# Substitutions in a minibinder against an Actinomycetota hydrolase

Target, a hydrolase from Actinomycetota (possibly one domain of it): MTEHGVSLVTLDIAGTSVDEGGAVYVALRDTVETHLGEPIPDDRFDRWKGTGKRQAIEGLLRESGVPAEKNVLDAVESDFTAMLLAAYRATPPTALPGVHDAFGTLRQRGIKIVLQTGYSREIAEPLLEQVGWEIGRDIDGVITSDQVRMSRPSPYLIFRAMELAGVQSVDEVLVGGDTPNDLRAGTNAGARYVVGVLTGAHDAATLRPEPHTHILESAAKLPELLG

Starting binder, 91 residues: DDDDDDDESDAARRRRRLFRLFVMSEEGIQRFKEFYARIRELRKSGTKQEVRQYYRRFYRQVRARFEELLALADDDGDDDAEDILRRFFRR

Folding the sequences together gives this model.
Amino acid sequence: MTEHGVSLVTLDIAGTSVDEGGAVYVALRDTVETHLGEPIPDDRFDRWKGTGKRQAIEGLLRESGVPAEKNVLDAVESDFTAMLLAAYRATPPTALPGVHDAFGTLRQRGIKIVLQTGYSREIAEPLLEQVGWEIGRDIDGVITSDQVRMSRPSPYLIFRAMELAGVQSVDEVLVGGDTPNDLRAGTNAGARYVVGVLTGAHDAATLRPEPHTHILESAAKLPELLG
Amino acid sequence: DDDDDDDESDAARRRRRLFRLFVMSEEGIQRFKEFYARIRELRKSGTKQEVRQYYRRFYRQVRARFEELLALADDDGDDDAEDILRRFFRR
């Protein structure tokens, strides 16, 4: 055990560990606005960043007065998934600068790296292949939205990451993400470290009011934090 | 796995599968490459409103092209329409 006591680092994917060019929020907004036939105000759309994508679709539809029944959710989510996978095929995601090396450093120290995401497995698996990350080599696992009943700000993704990593205490956990929902989830879990990063969807002015232990310029700085 | 509350028709599921095949085809991917190249440039000089209008237009064009291809396959009027579309979309 290191001086900081962390055995598990569990991080969001898009905007935290991976640069996917903002494609997820283009695809999400585009598919929901197309279904609604009207634009979504930025403040309403931004509330759903960092959540499970089906949950975000459901929330955006309901907030616009549209019944979000199963068949509608299935159709909109299917269009979103198709558009996002095509975007990733056209413009492959990459690890954010320095993050690949940071993962190696942390893993050499005996710290498990488990990614967690609001993406379904159907999106996450091709994304990780395109980034070139293999479980057991570069990361220790990934928890996807279809593995939990409720997305962020629920702590369920974090608890599933703890189970995968064999970590029994939240006092050994660092949670990192680029959205208010990531920070809220980490706080709801009671994680020892709740880290906001500035490489994604929100700036410091947006993250600082949320409960957190640290705000870092990038997840690439995690070895320094835990050094 | 059959979902017990599956109220979606086989035709709707087939249509969604075909749409995915279209956007993942050579034509679909090329359209996405051009779109992301244009959106990157537009973000440098355009307003948020111009960017949003551009992606709304893009989505409509993708869907319209898909509907055009479906109409051509349905005009054949045979059981192989899906197979024809699958071969077309794999180019």

The site was largely helical. The binder's first two helices lay along the target stretch from S78 to A90, which is rich in alanine and includes M83. Its third helix approached target R29, D30 and D79, while target E122 flanked the first helix. All structures and binding effects described here come from prediction rather than measurement.

Each variant carried one substitution in the binder and was compared with the running best, initially the starting design.

## 1. R52Y

R52Y, in helix 3, was predicted to leave binding about the same. The arginine had formed a salt bridge with target D42 while sitting near the like-charged R29. Tyrosine instead rested against target V26 and R29 and hydrogen-bonded to the latter, while binder F32 lost contact with target M83. Gains and losses may have cancelled, and the starting design stayed.

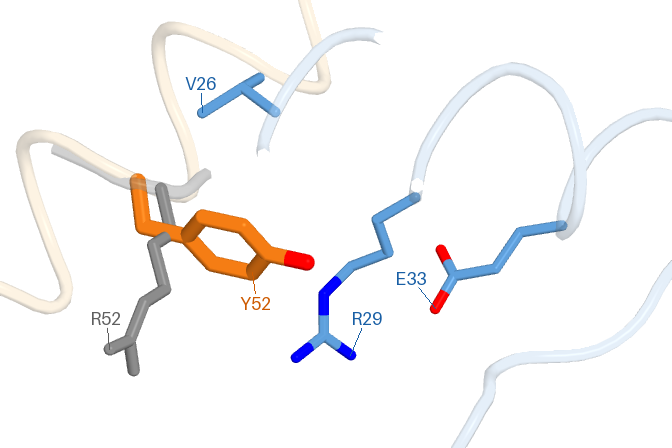
R52Y near target V26, R29 and E33, with the old binder laid onto the new pose, the old side chain gray, the new one orange and target residues blue. These views use one predicted model apiece and draw its polar contacts as dashes; only those that persist from model to model count as bonds in the text.

## 2. K48R

K48R was predicted to diminish binding greatly and was discarded. Neither lysine nor arginine at this helix 3 position made steady contact with the target, and both are positive. The contacts do not explain the loss.

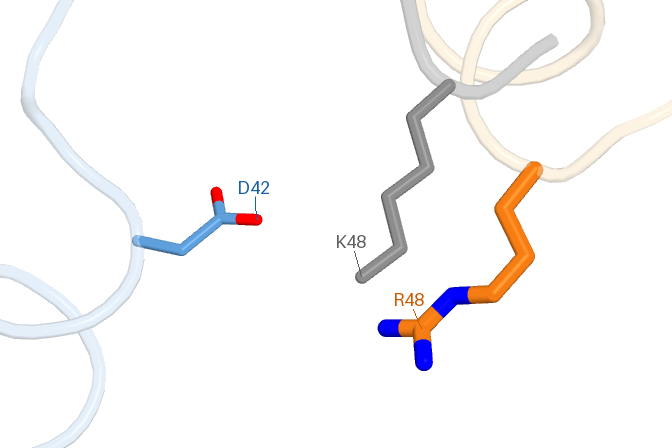
K48R with target D42.

## 3. Y36L

Predicted binding hardly moved with Y36L, in helix 2. Tyrosine had lain against target A23 and A87, whereas the shorter leucine only grazed A87, A90 and T91. The ring's contacts thus appeared to contribute little. The running best kept its tyrosine.

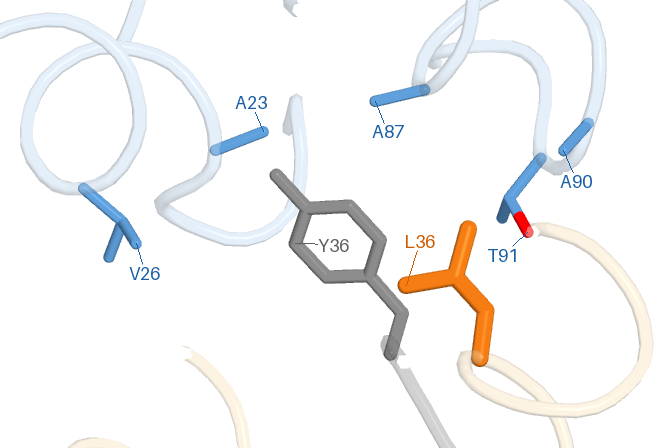
Y36L among target A23, V26, A87, A90 and T91.

## 4. R20D

The R20D variant was predicted to bind far worse and was dropped. From helix 1, arginine had leaned on target A82 and formed a salt bridge with E122. Aspartate only brushed A82. Being short and negative, it could replace neither the arginine's reach nor its attraction to a glutamate, which probably accounts for the loss.

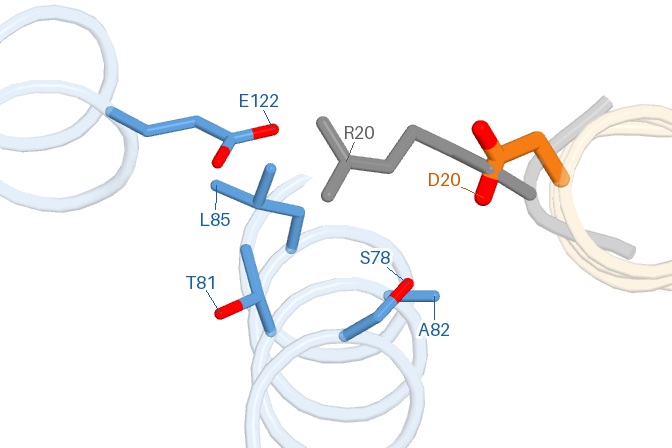
R20D with target S78, T81, A82, L85 and E122.

## 5. Y55E

Y55E, in helix 3, was predicted to boost binding and became the running best. Tyrosine had made no steady target contact, whereas glutamate settled against target V26, as the nonpolar stem of its side chain allows. That contact may have helped. The charges offered no obvious explanation, since E55 sat near the negative target D30, and binder R56 now lay near the positive target R29.

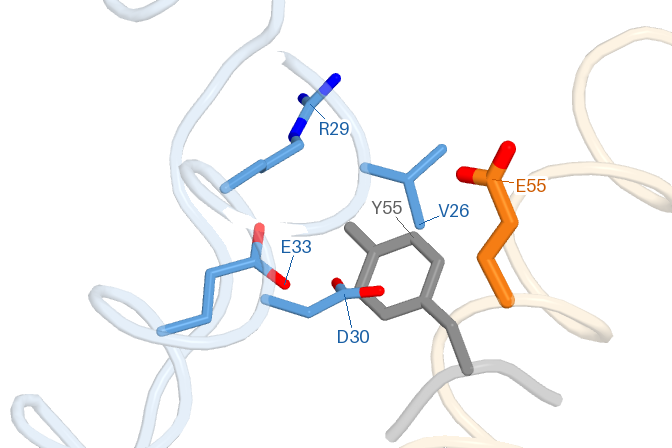
Y55E beside target V26, R29, D30 and E33.

## 6. R56K

With R56K, also in helix 3, no clear change in binding was predicted. Arginine had made a salt bridge with target E33 but lay close to R29. Lysine had neither interaction and only skimmed target E33 and P39. Losing an attraction and a repulsion together may have evened out, and the running best remained Y55E.

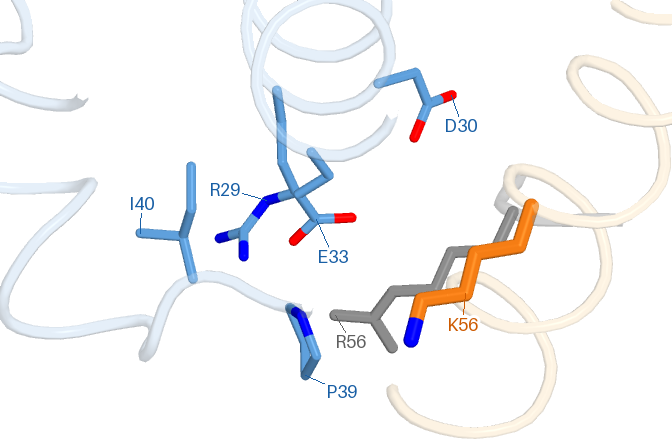
R56K near target R29, D30, E33 and P39.

## 7. R63F

Adding R63F was predicted to improve binding, making Y55E/R63F the running best. This helix 3 arginine had touched target T34 and formed a salt bridge with D79. Phenylalanine gave up the bridge but lay against T34, D79 and M83. Binder Y59 also reached target A27, and binder R56 no longer sat near target R29.

An uncharged side chain may suit this spot beside a methionine. Exposed salt bridges often contribute little, because both partners must shed water to form them.

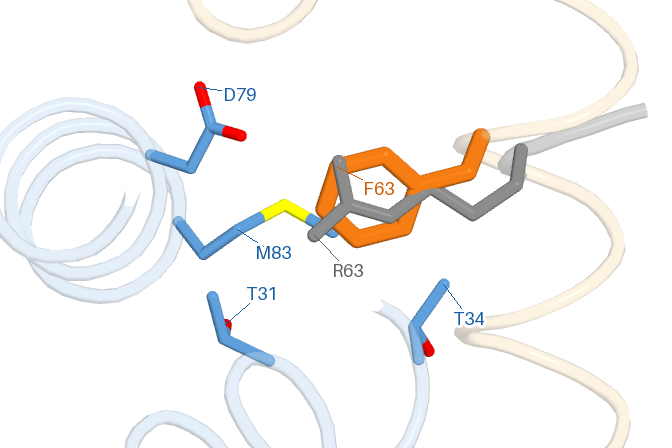
R63F with target T31, T34, D79 and M83.

## 8. Y36A

Y36A was predicted to bind about as well as the running best and was not adopted. Tyrosine's contact with target A87 gave way to a faint one with T91, and binder R56 again neared target R29. As with leucine, the result suggested that position 36 did not need a large ring.

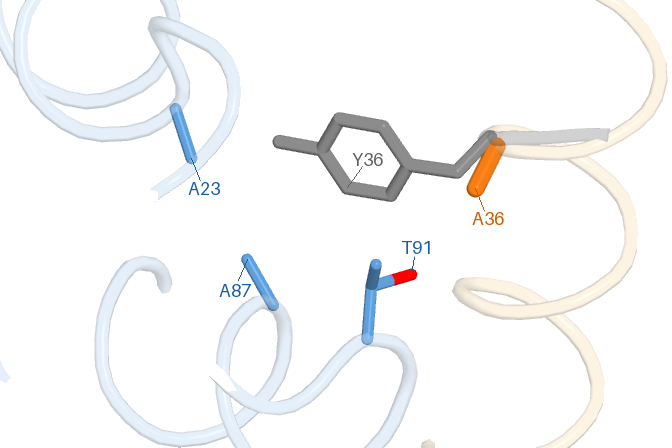
Y36A near target A23, A87 and T91.

## 9. Y59A

Y59A, in helix 3, made little difference to predicted binding. The tyrosine had spanned target V26, A27, D30 and M83, and alanine kept only D30. Binder V62 also lost target M83, and binder R56 approached target R29. The contacts do not explain why so much packing could go at so little cost. The running best retained Y59.

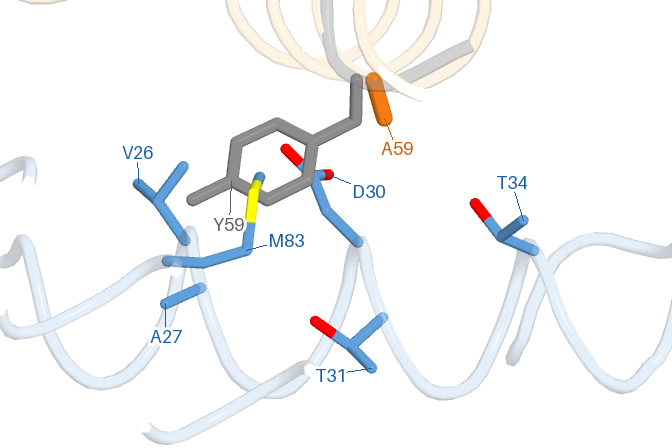
Y59A among target V26, A27, D30, T31, T34 and M83.

## 10. V23A

The prediction for V23A, in helix 1, was essentially unchanged binding, so valine stayed. Valine had touched target A82 and A86. Alanine reached only A82, and binder I29 also lost A86. Close packing at that target alanine was apparently not critical.

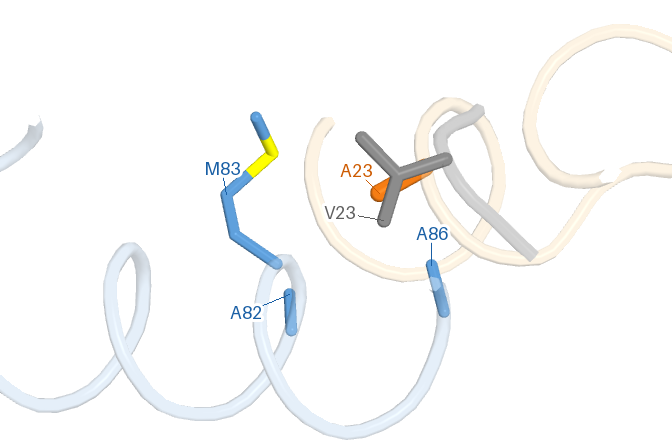
V23A facing target A82, M83 and A86.

## 11. V23T

V23T was likewise predicted to bind neither better nor worse and was set aside. Threonine resembles valine in shape but carries a hydroxyl. It made only glancing contact with target A82, M83 and A86, while binder R56 neared target R29. Position 23 thus seemed to accept small side chains, even a mildly polar one.

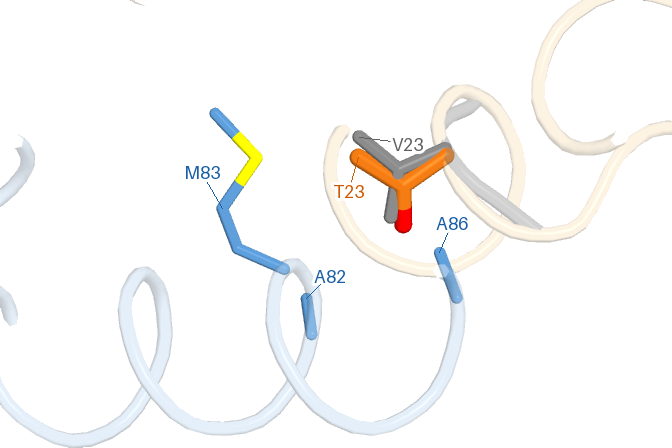
V23T facing target A82, M83 and A86.

## 12. E55Y

E55Y, which restored the original residue, left predicted binding about level, and E55 stayed. Unlike the starting tyrosine, this one lay against target V26, as glutamate had. The like-charge pairing with target D30 disappeared, while that of binder R56 with target R29 returned. With F63 present, glutamate held no clear advantage, suggesting that its earlier benefit depended on the surrounding residues.

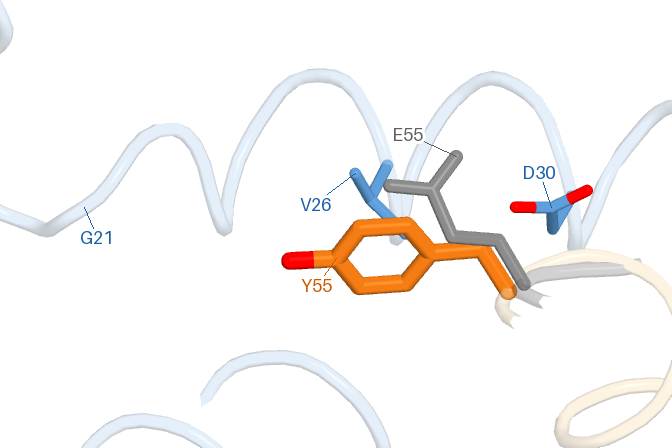
E55Y with target G21, V26 and D30.

## 13. R16Y

R16Y, in helix 1, was predicted neither to boost nor to diminish binding appreciably. Both side chains rested against target S78, and tyrosine added a hydrogen bond to E122. Such a bond may merely replace one to water, which could explain the lack of gain. The running best kept R16.

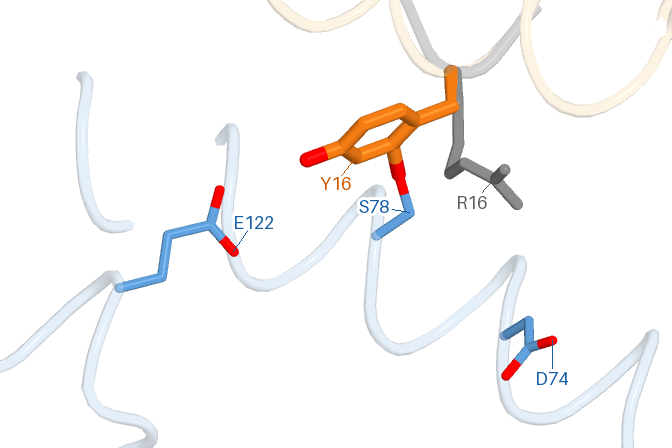
R16Y near target D74, S78 and E122.

## 14. F63Y

F63Y was predicted to bind much like the running best and did not replace it. Tyrosine preserved the contacts with target T34, D79 and M83 and added a hydrogen bond to D79. Binder R56 again sat near target R29. The hydroxyl appeared to be accommodated without net benefit.

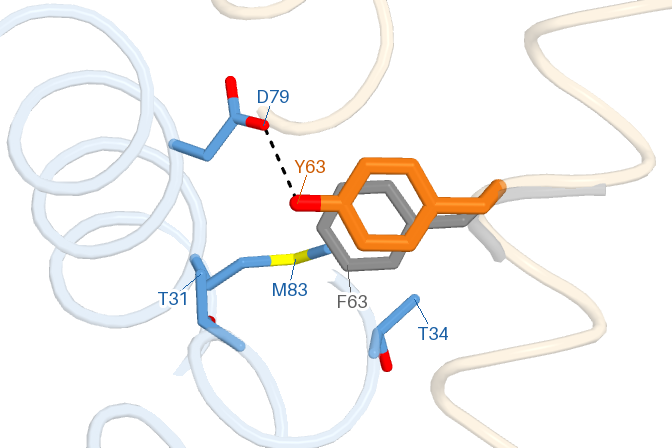
F63Y with target T31, T34, D79 and M83.

## 15. E8A

No real shift in binding was predicted for E8A, which was not carried forward. Neither residue at this helix 1 position made steady target contact, so removing the charge probably mattered little to the interface.

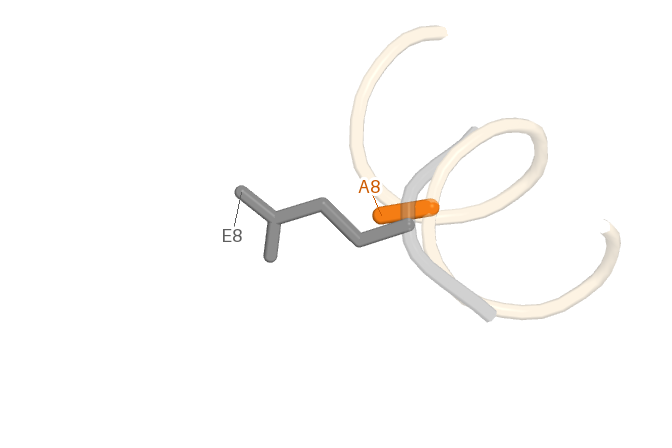
E8A, with no target residue close enough to be drawn.

## 16. F63M

Binding was predicted to hold roughly steady with F63M, and phenylalanine stayed. Methionine had no stable target contact, giving up T34, D79 and M83. Binder Y59 shifted from target V26 and A27 to T31 and T34, perhaps compensating. Binder E55 no longer lay near target D30, while binder R56 approached target R29.

Ring packing alone therefore seemed unlikely to explain the earlier gain at position 63. What phenylalanine, tyrosine and methionine shared was the absence of arginine's charge.

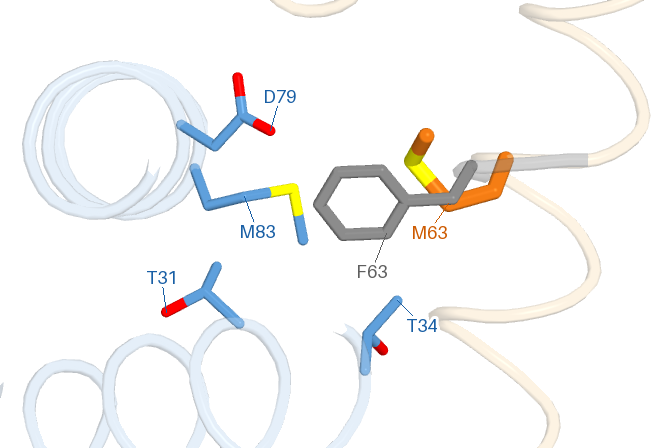
F63M with target T31, T34, D79 and M83.

## 17. E55H

The E55H variant was predicted to bind about equally well and was not kept. Histidine maintained the contact with target V26 without placing a negative charge beside D30. Three quite different side chains had now touched V26 with similar outcomes, so that contact may have mattered more than the residue making it.

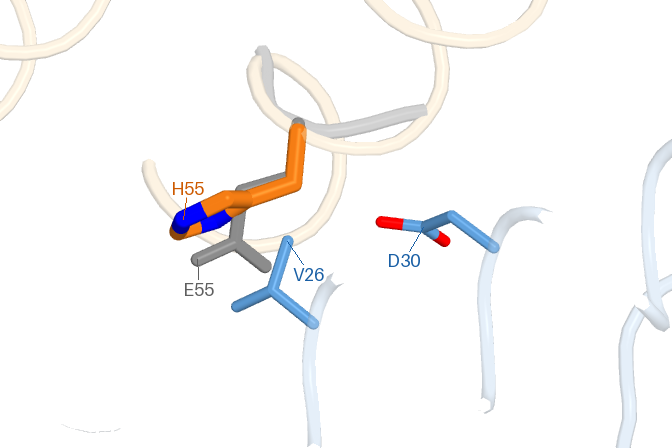
E55H beside target V26 and D30.

## 18. R15K

R15K, in helix 1, had no clear effect on predicted binding, and the running best stood. Arginine had formed a salt bridge with target D79, whereas lysine made no lasting contact. This bridge appeared dispensable.

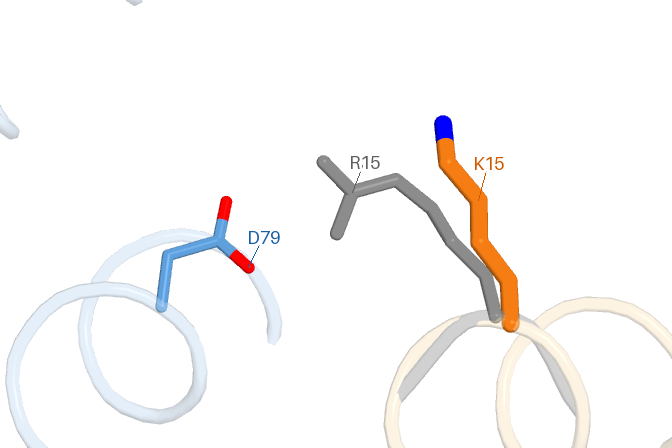
R15K with target D79.

## The resulting design

The overall best was Y55E/R63F, which was predicted to bind far better than the starting design and had a confidently modelled interface.

Final sequence: DDDDDDDESDAARRRRRLFRLFVMSEEGIQRFKEFYARIRELRKSGTKQEVRQYERRFYRQVFARFEELLALADDDGDDDAEDILRRFFRR

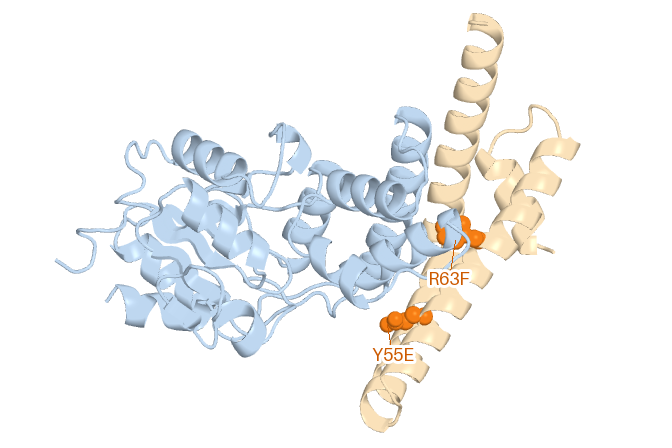
The final complex, with the target pale blue, the binder pale orange and the side chains that differ from the start shown as orange spheres.

## What this target wants from a binder

The predictions favored a largely nonpolar face against the target helix bearing A82, M83, A86 and A87. Binder F19, V23, M24, I29 and F32 supplied much of it, with V62 also touching target M83. Of these, only position 23 was varied, and it accepted alanine or threonine, so the roles of the others rest on modelled contacts alone.

At binder position 20, the predictions favored keeping arginine, which paired with target E122. At position 63, near target T34, D79 and M83, they favored an uncharged side chain, with phenylalanine, tyrosine and methionine performing similarly. At position 55 they were consistent with a side chain that meets target V26, whether glutamate, histidine or, alongside F63, tyrosine.

Binder positions 8, 15, 16, 36, 52, 56 and 59 tolerated the substitutions tried, one at a time, and added hydrogen bonds brought no clear predicted gain. The predictions argued against aspartate at position 20, a return to arginine at 63, and arginine in place of K48, although the contacts gave no reason for that last effect.